Scientist: The surface this binder covers is a mostly helical patch on an SCP2 domain-containing protein from Brevibacillus, where leucines and a tyrosine lie among positively charged side chains.

The target sequence, possibly just one domain, is MDRDVSGGMTVASQLRAILFEVQKRLERKRYLQSLMKDWNRHVGFKLEDGTLDSCLVFSNGEIIVTEWNKGHKAEVVVKGDVQRLQMLLTGDELSYRYAKENIEMRGHVRDQLKLDSLLRLSLENEKKLA

The starting 88-residue minibinder is SEDEEEVAKLRKEFKRILKDFGYPEEDSIFDRFFESDDEEDIAKVLSLFKEFVFEYLDNDDDDEISEEDFRERLEIVIEIIKSIVADQ

The predicted pose of the binder on its target:
Amino acid sequence: MDRDVSGGMTVASQLRAILFEVQKRLERKRYLQSLMKDWNRHVGFKLEDGTLDSCLVFSNGEIIVTEWNKGHKAEVVVKGDVQRLQMLLTGDELSYRYAKENIEMRGHVRDQLKLDSLLRLSLENEKKLA
Amino acid sequence: SEDEEEVAKLRKEFKRILKDFGYPEEDSIFDRFFESDDEEDIAKVLSLFKEFVFEYLDNDDDDEISEEDFRERLEIVIEIIKSIVADQ
């Protein structure tokens, strides 16, 4: 069962795949897009080993996954290993809470809380409705 | 069984805070939100309210949060509720 790990992918490729999944989740619910309206921010993601960094760019209700350019200042910086970032960004609620205690997040509190809300609201709902 | 008392308490406290801090639009928008079928989104928002706002409610000293920071937190929660209701 250990073959469920994305063998053959680099750590940087794994981070980019995670961020594309976050993009899809945030775009799925219309009210999340409304919440991102007029919230223009760069959220930087750094791997603990200092390799390739990535960014989520929030611009007028749109989300773009890009490489983190040193010329761009990020309002929020999230640092951790790829496993904890996956738990934080694409996991369930328990995984999110665990990862949050085990990653470093920097930035103005209001921006951290806005990002926190967007991520937690974007998690898939369980099948309780059906 | 779920703790319906906790939810009812948080709902009442939320409406009281909205009045006290000058958000007179505690009207039907919030009632419509709490009447939503989406129990999971309601629980998520109440969790955010508790963590962002409610834990600072009984702070009598100049803790690490200013009145401006408190209002910003409250406004984040209000914005979320308005967005969810508007999407219904």

Colleague: The binder's third and fourth helices cover that patch. Every structure and outcome here comes from a computed prediction, not a laboratory measurement.

Scientist: The first round changes the binder's S to A at position 83, in helix 4, where serine rests against target Y31 and L35. Does that make it bind better?

Colleague: Yes, predicted binding goes up, and this becomes the baseline. A83 keeps only the L35 contact. A methyl group probably suits that greasy neighbor better than a hydroxyl does.

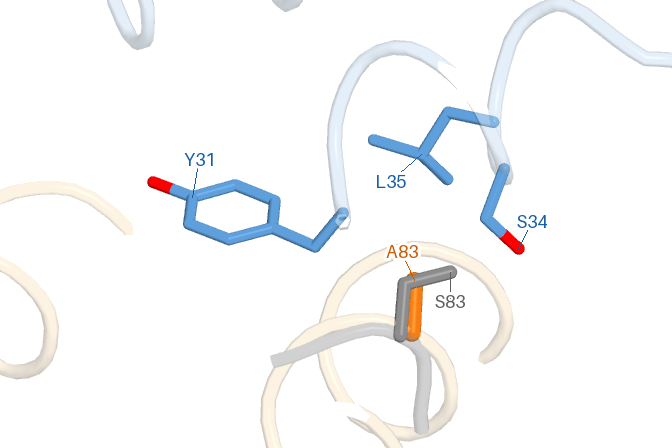
S to A at position 83 near target Y31, S34 and L35, with the old side chain gray, the new one orange and target residues blue. These views use one predicted model apiece and draw its polar contacts as dashes; the text counts only contacts that most of the models share.

Scientist: In helix 3, the binder's E51 forms salt bridges with target R97 and R120. If we change E to P at position 51, do we lose affinity?

Colleague: Yes, predicted affinity falls sharply. Both bridges go, and neighboring binder residues S47 and F52 lose contacts. Proline removes the charge and probably distorts the helix too.

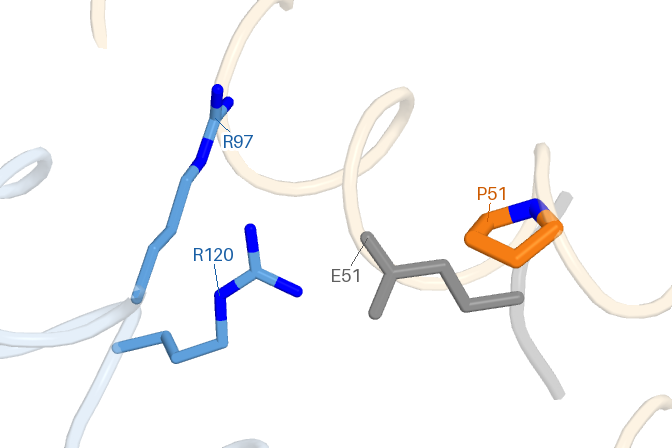
E to P at position 51, with target R97 and R120.

Scientist: Take K to R at position 12 with D to Y at position 69, neither in steady contact with the target. Would that improve our hit?

Colleague: No, it's a predicted setback. Y69 reaches target V109, and binder E75 pairs with target R110, but binder F52 leaves target S117. These contacts don't explain the drop, and either change could be responsible.

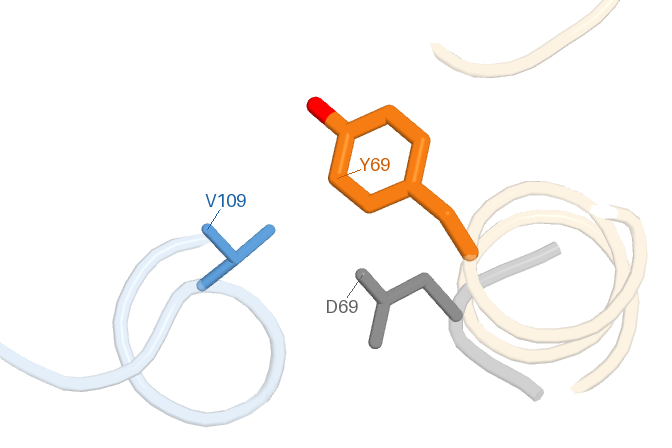
D to Y at position 69, with target V109.

Scientist: The binder's E6, in helix 1, has no lasting target contact. Does E to V at position 6 give better affinity than the baseline?

Colleague: No, predicted affinity is about equal. Valine also stays clear of the target. Binder F52 again leaves target S117, so that contact alone seems dispensable.

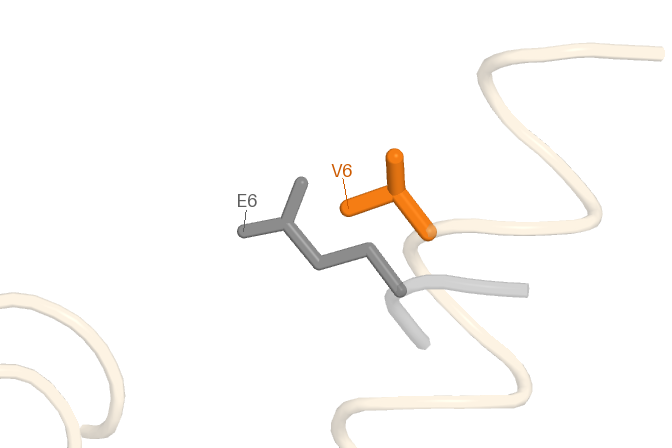
E to V at position 6, with no target residue close enough to draw.

Scientist: Next come R to K at position 32, off the interface, and E to T at position 72, which leans on target R110. Does it bind better?

Colleague: No, predicted binding stays about the same. T72 still touches R110, and binder E75 forms a salt bridge with that arginine, perhaps covering for the lost charge.

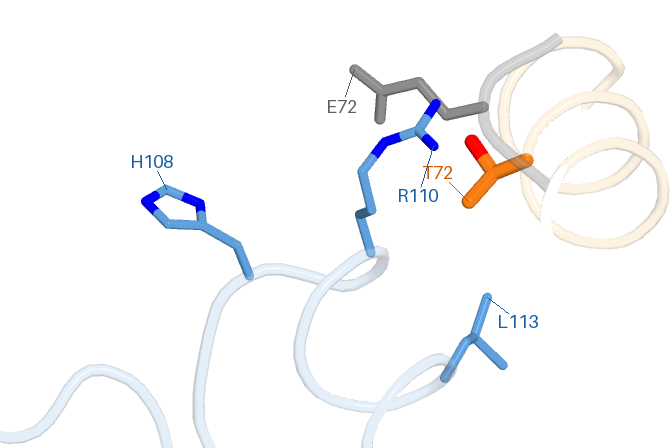
E to T at position 72, with target H108, R110 and L113.

Scientist: Suppose we change V to I at position 7, which has no target partner, and E to D at position 40, which touches target N125. Do we lose affinity?

Colleague: No, predicted affinity is kept. I7 stays off the interface and D40 still meets N125, so a shorter acid appears sufficient beside this loop.

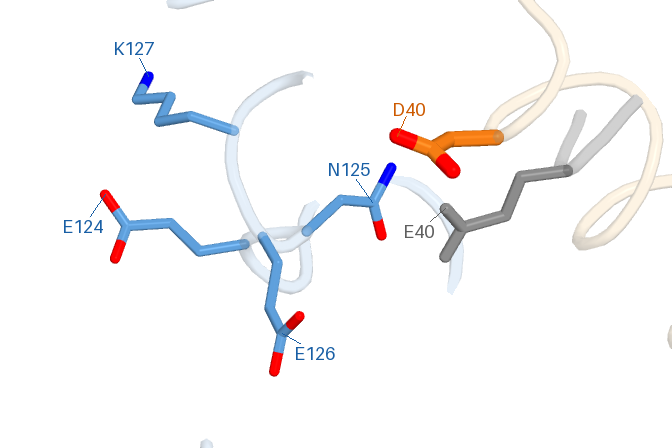
E to D at position 40, with target E124 through K127.

Scientist: The binder's R73, in helix 4, lies against target L113. Would R to F at position 73 be an improvement?

Colleague: No, the prediction is a setback. F73 only grazes L113, and despite some new contacts elsewhere, binder F52 loses target D116 and S117. A rigid ring may fit less well than arginine's flexible chain.

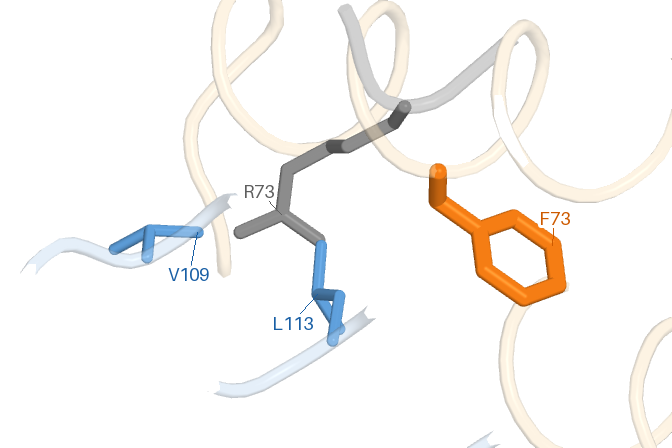
R to F at position 73, with target V109 and L113.

Scientist: Back to the binder's E40, beside target N125. Does E to M at position 40 give better affinity?

Colleague: No, predicted affinity is poorer, although methionine touches both N125 and target K127. This polar loop may simply be a poor setting for a greasy side chain.

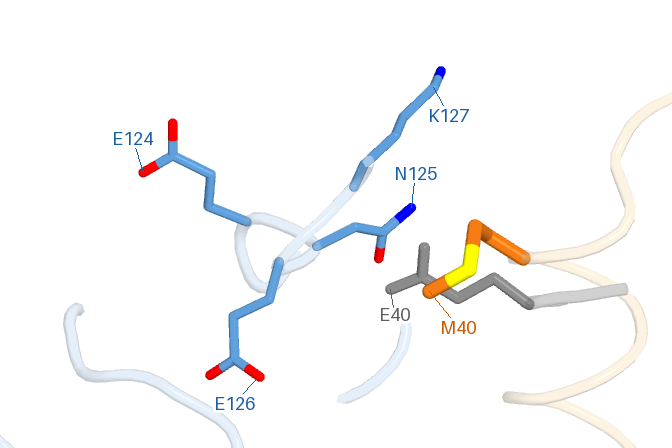
E to M at position 40, with target E124 through K127.

Scientist: The binder's F52, in helix 3, sits against target L113, D116 and S117. Does F to A at position 52 help binding?

Colleague: No, it's predicted to bind worse. Alanine holds none of those contacts, and binder L48 loses target L121. New polar contacts elsewhere apparently can't replace the surface the ring covered.

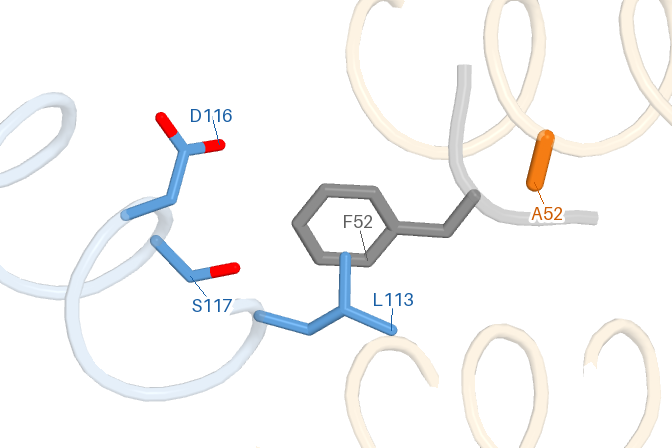
F to A at position 52, with target L113, D116 and S117.

Scientist: If we change E to N at position 40, again next to target N125, do we lose affinity?

Colleague: No, modelled affinity holds. N40 keeps that contact and adds a hydrogen bond to N125. The position seems to need polarity more than charge.

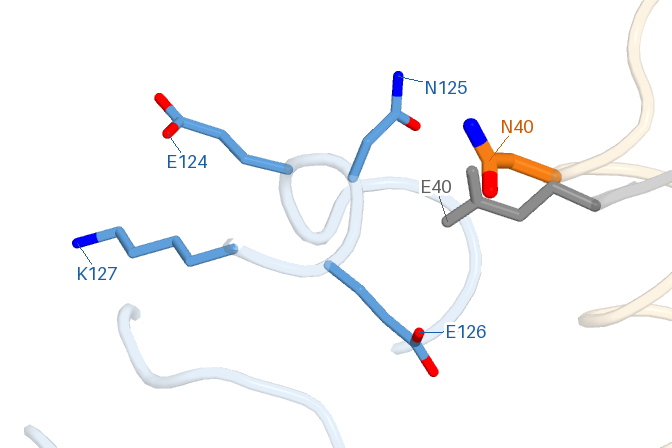
E to N at position 40, with target E124 through K127.

Scientist: Now combine E to V at position 6, off the interface, with I to V at position 84, which contacts target Y31. Is that a better hit?

Colleague: No, it's a predicted step back. V84 still touches Y31. Since the position 6 change was neutral alone, position 84 is the likely cause, perhaps because valine covers less of the ring.

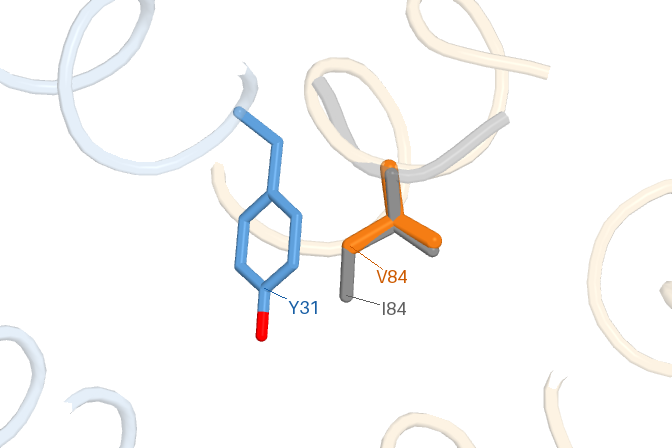
I to V at position 84, with target Y31.

Scientist: Consider E to P at position 40 with E to R at position 79. Binder E40 touches target N125, while E79 lies on target L35 and pairs with K114. Is affinity better?

Colleague: No, predicted affinity is far poorer, and the binder has no reliable placement, so new contacts can't be read. Arginine could repel K114 and proline could disturb helix 3, but their effects can't be separated.

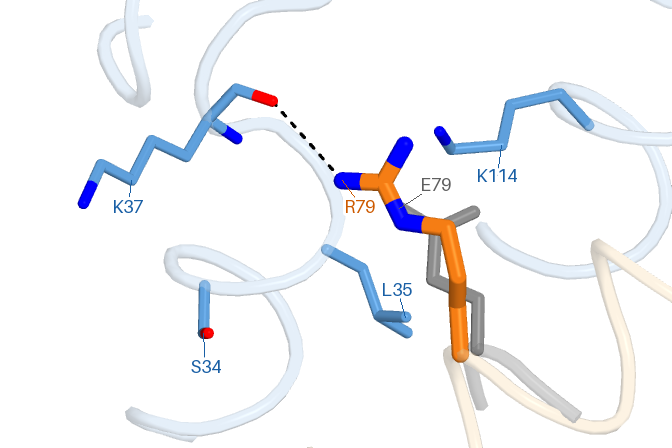
E to R at position 79, with target S34, L35, K37 and K114.

Scientist: What about N to A at position 59, a loop residue without a target partner, plus R to H at position 73, against target L113? Does it bind better?

Colleague: No, it's predicted to bind much worse. H73 still touches L113, but binder F52 loses all its target contacts. That resembles the phenylalanine variant at 73, though position 59 may contribute.

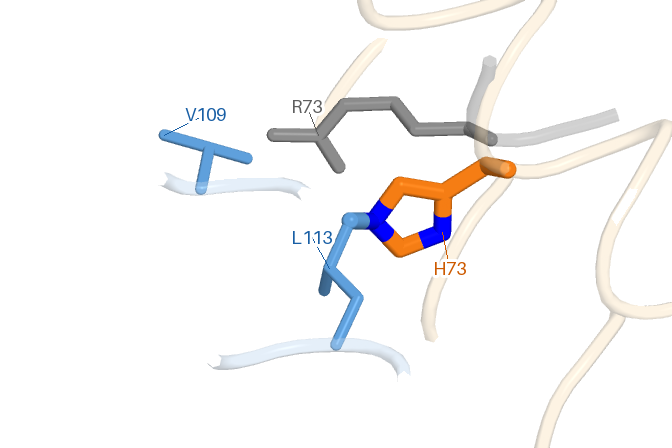
R to H at position 73, with target V109 and L113.

Scientist: The baseline's A83 touches target L35. If we change A to Y at position 83, do we lose affinity?

Colleague: Yes, computed affinity falls steeply, even though tyrosine touches target S34 as well as L35. The ring is probably too bulky for a spot where the helices come close.

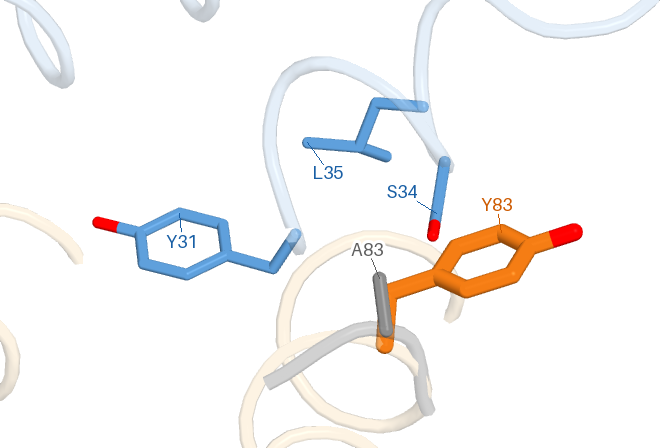
A to Y at position 83, with target Y31, S34 and L35.

Scientist: Now D to I at position 41 and K to R at position 44. Binder D41 pairs with target K29 and hydrogen-bonds to Y31. Binder K44, near K29's like charge, touches target L121 and bonds to L123's backbone. Would this improve our hit?

Colleague: No, it's predicted to be a lateral move. I41 trades its polar bonds for packing against Y31. R44, still near K29, leaves L121, rests on L123 and bonds to the backbones of L123 and target E124. Gains and losses may cancel.

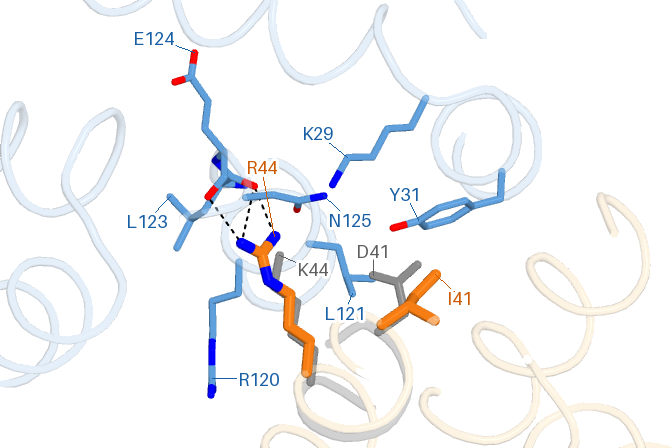
D to I at position 41 and K to R at position 44, with target residues including K29, Y31, L123 and E124.

Scientist: Does R to I at position 73, where arginine meets target L113, give better affinity?

Colleague: No, predicted affinity is much poorer. I73 touches L113, yet binder F52 loses target D116 and S117, as with every replacement tried at 73. Arginine may help keep that ring seated.

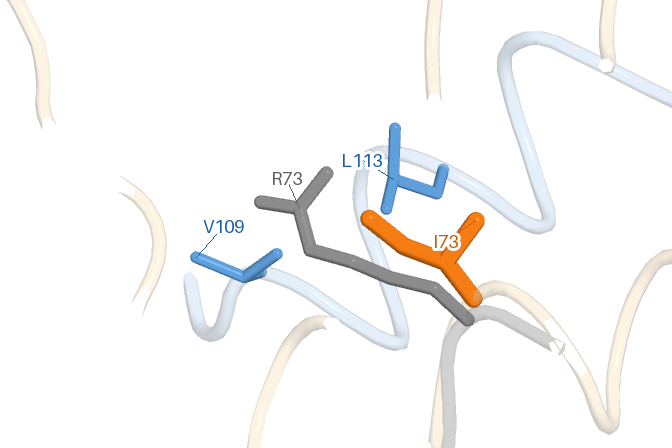
R to I at position 73, with target V109 and L113.

Scientist: Take E to N at position 40, beside target N125, with D to E at position 41, which bonds to target K29 and Y31. Does it bind better?

Colleague: Yes, predicted binding rises, making this the baseline. N40 still touches N125, E41 keeps both bonds while also lying against Y31, and binder K44 gains a hydrogen bond to target L121's backbone. N40 alone was neutral, so glutamate's extra reach probably helps, though it wasn't tried alone.

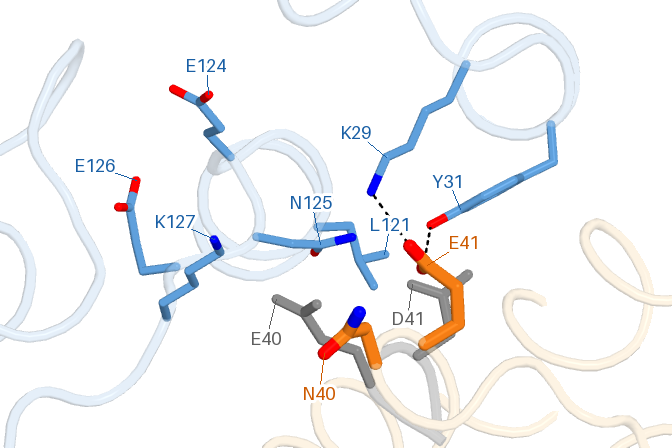
E to N at position 40 and D to E at position 41, with target residues including K29, Y31 and N125.

Scientist: Which design is best overall?

Colleague: That one, carrying A83, N40 and E41. It's predicted to bind better than the start, with a confidently modelled interface.

Its sequence is SEDEEEVAKLRKEFKRILKDFGYPEEDSIFDRFFESDDENEIAKVLSLFKEFVFEYLDNDDDDEISEEDFRERLEIVIEIIKAIVADQ

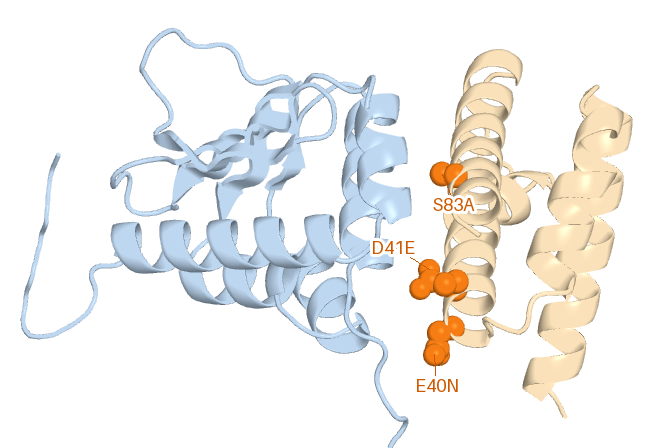
The whole final complex, with the target pale blue, the binder pale orange and side chains that differ from the start as orange spheres.

Scientist: So what does this target want from a binder?

Colleague: The predictions favor a greasy center bordered by acids. Binder L48, F52, I76 and I80 cover the target's L113, L121 and L35, with an aromatic ring preferred over alanine at 52. Arginine is favored at 73, a small alanine at 83, and probably isoleucine over valine at 84, against target Y31.

Around that center, binder E41 meets target K29 and Y31, E51 pairs with R97 and R120, and E79 pairs with K114. Binder K44 bonds to the target's loop backbone, while position 40 accepts polar E, D or N.

The predictions argue against bulk at 83, methionine at 40, replacing R73 and proline in helix 3, and less certainly against reversing the charge at 79. Extra contacts alone are no guide here, since several variants gain them and still lose predicted affinity.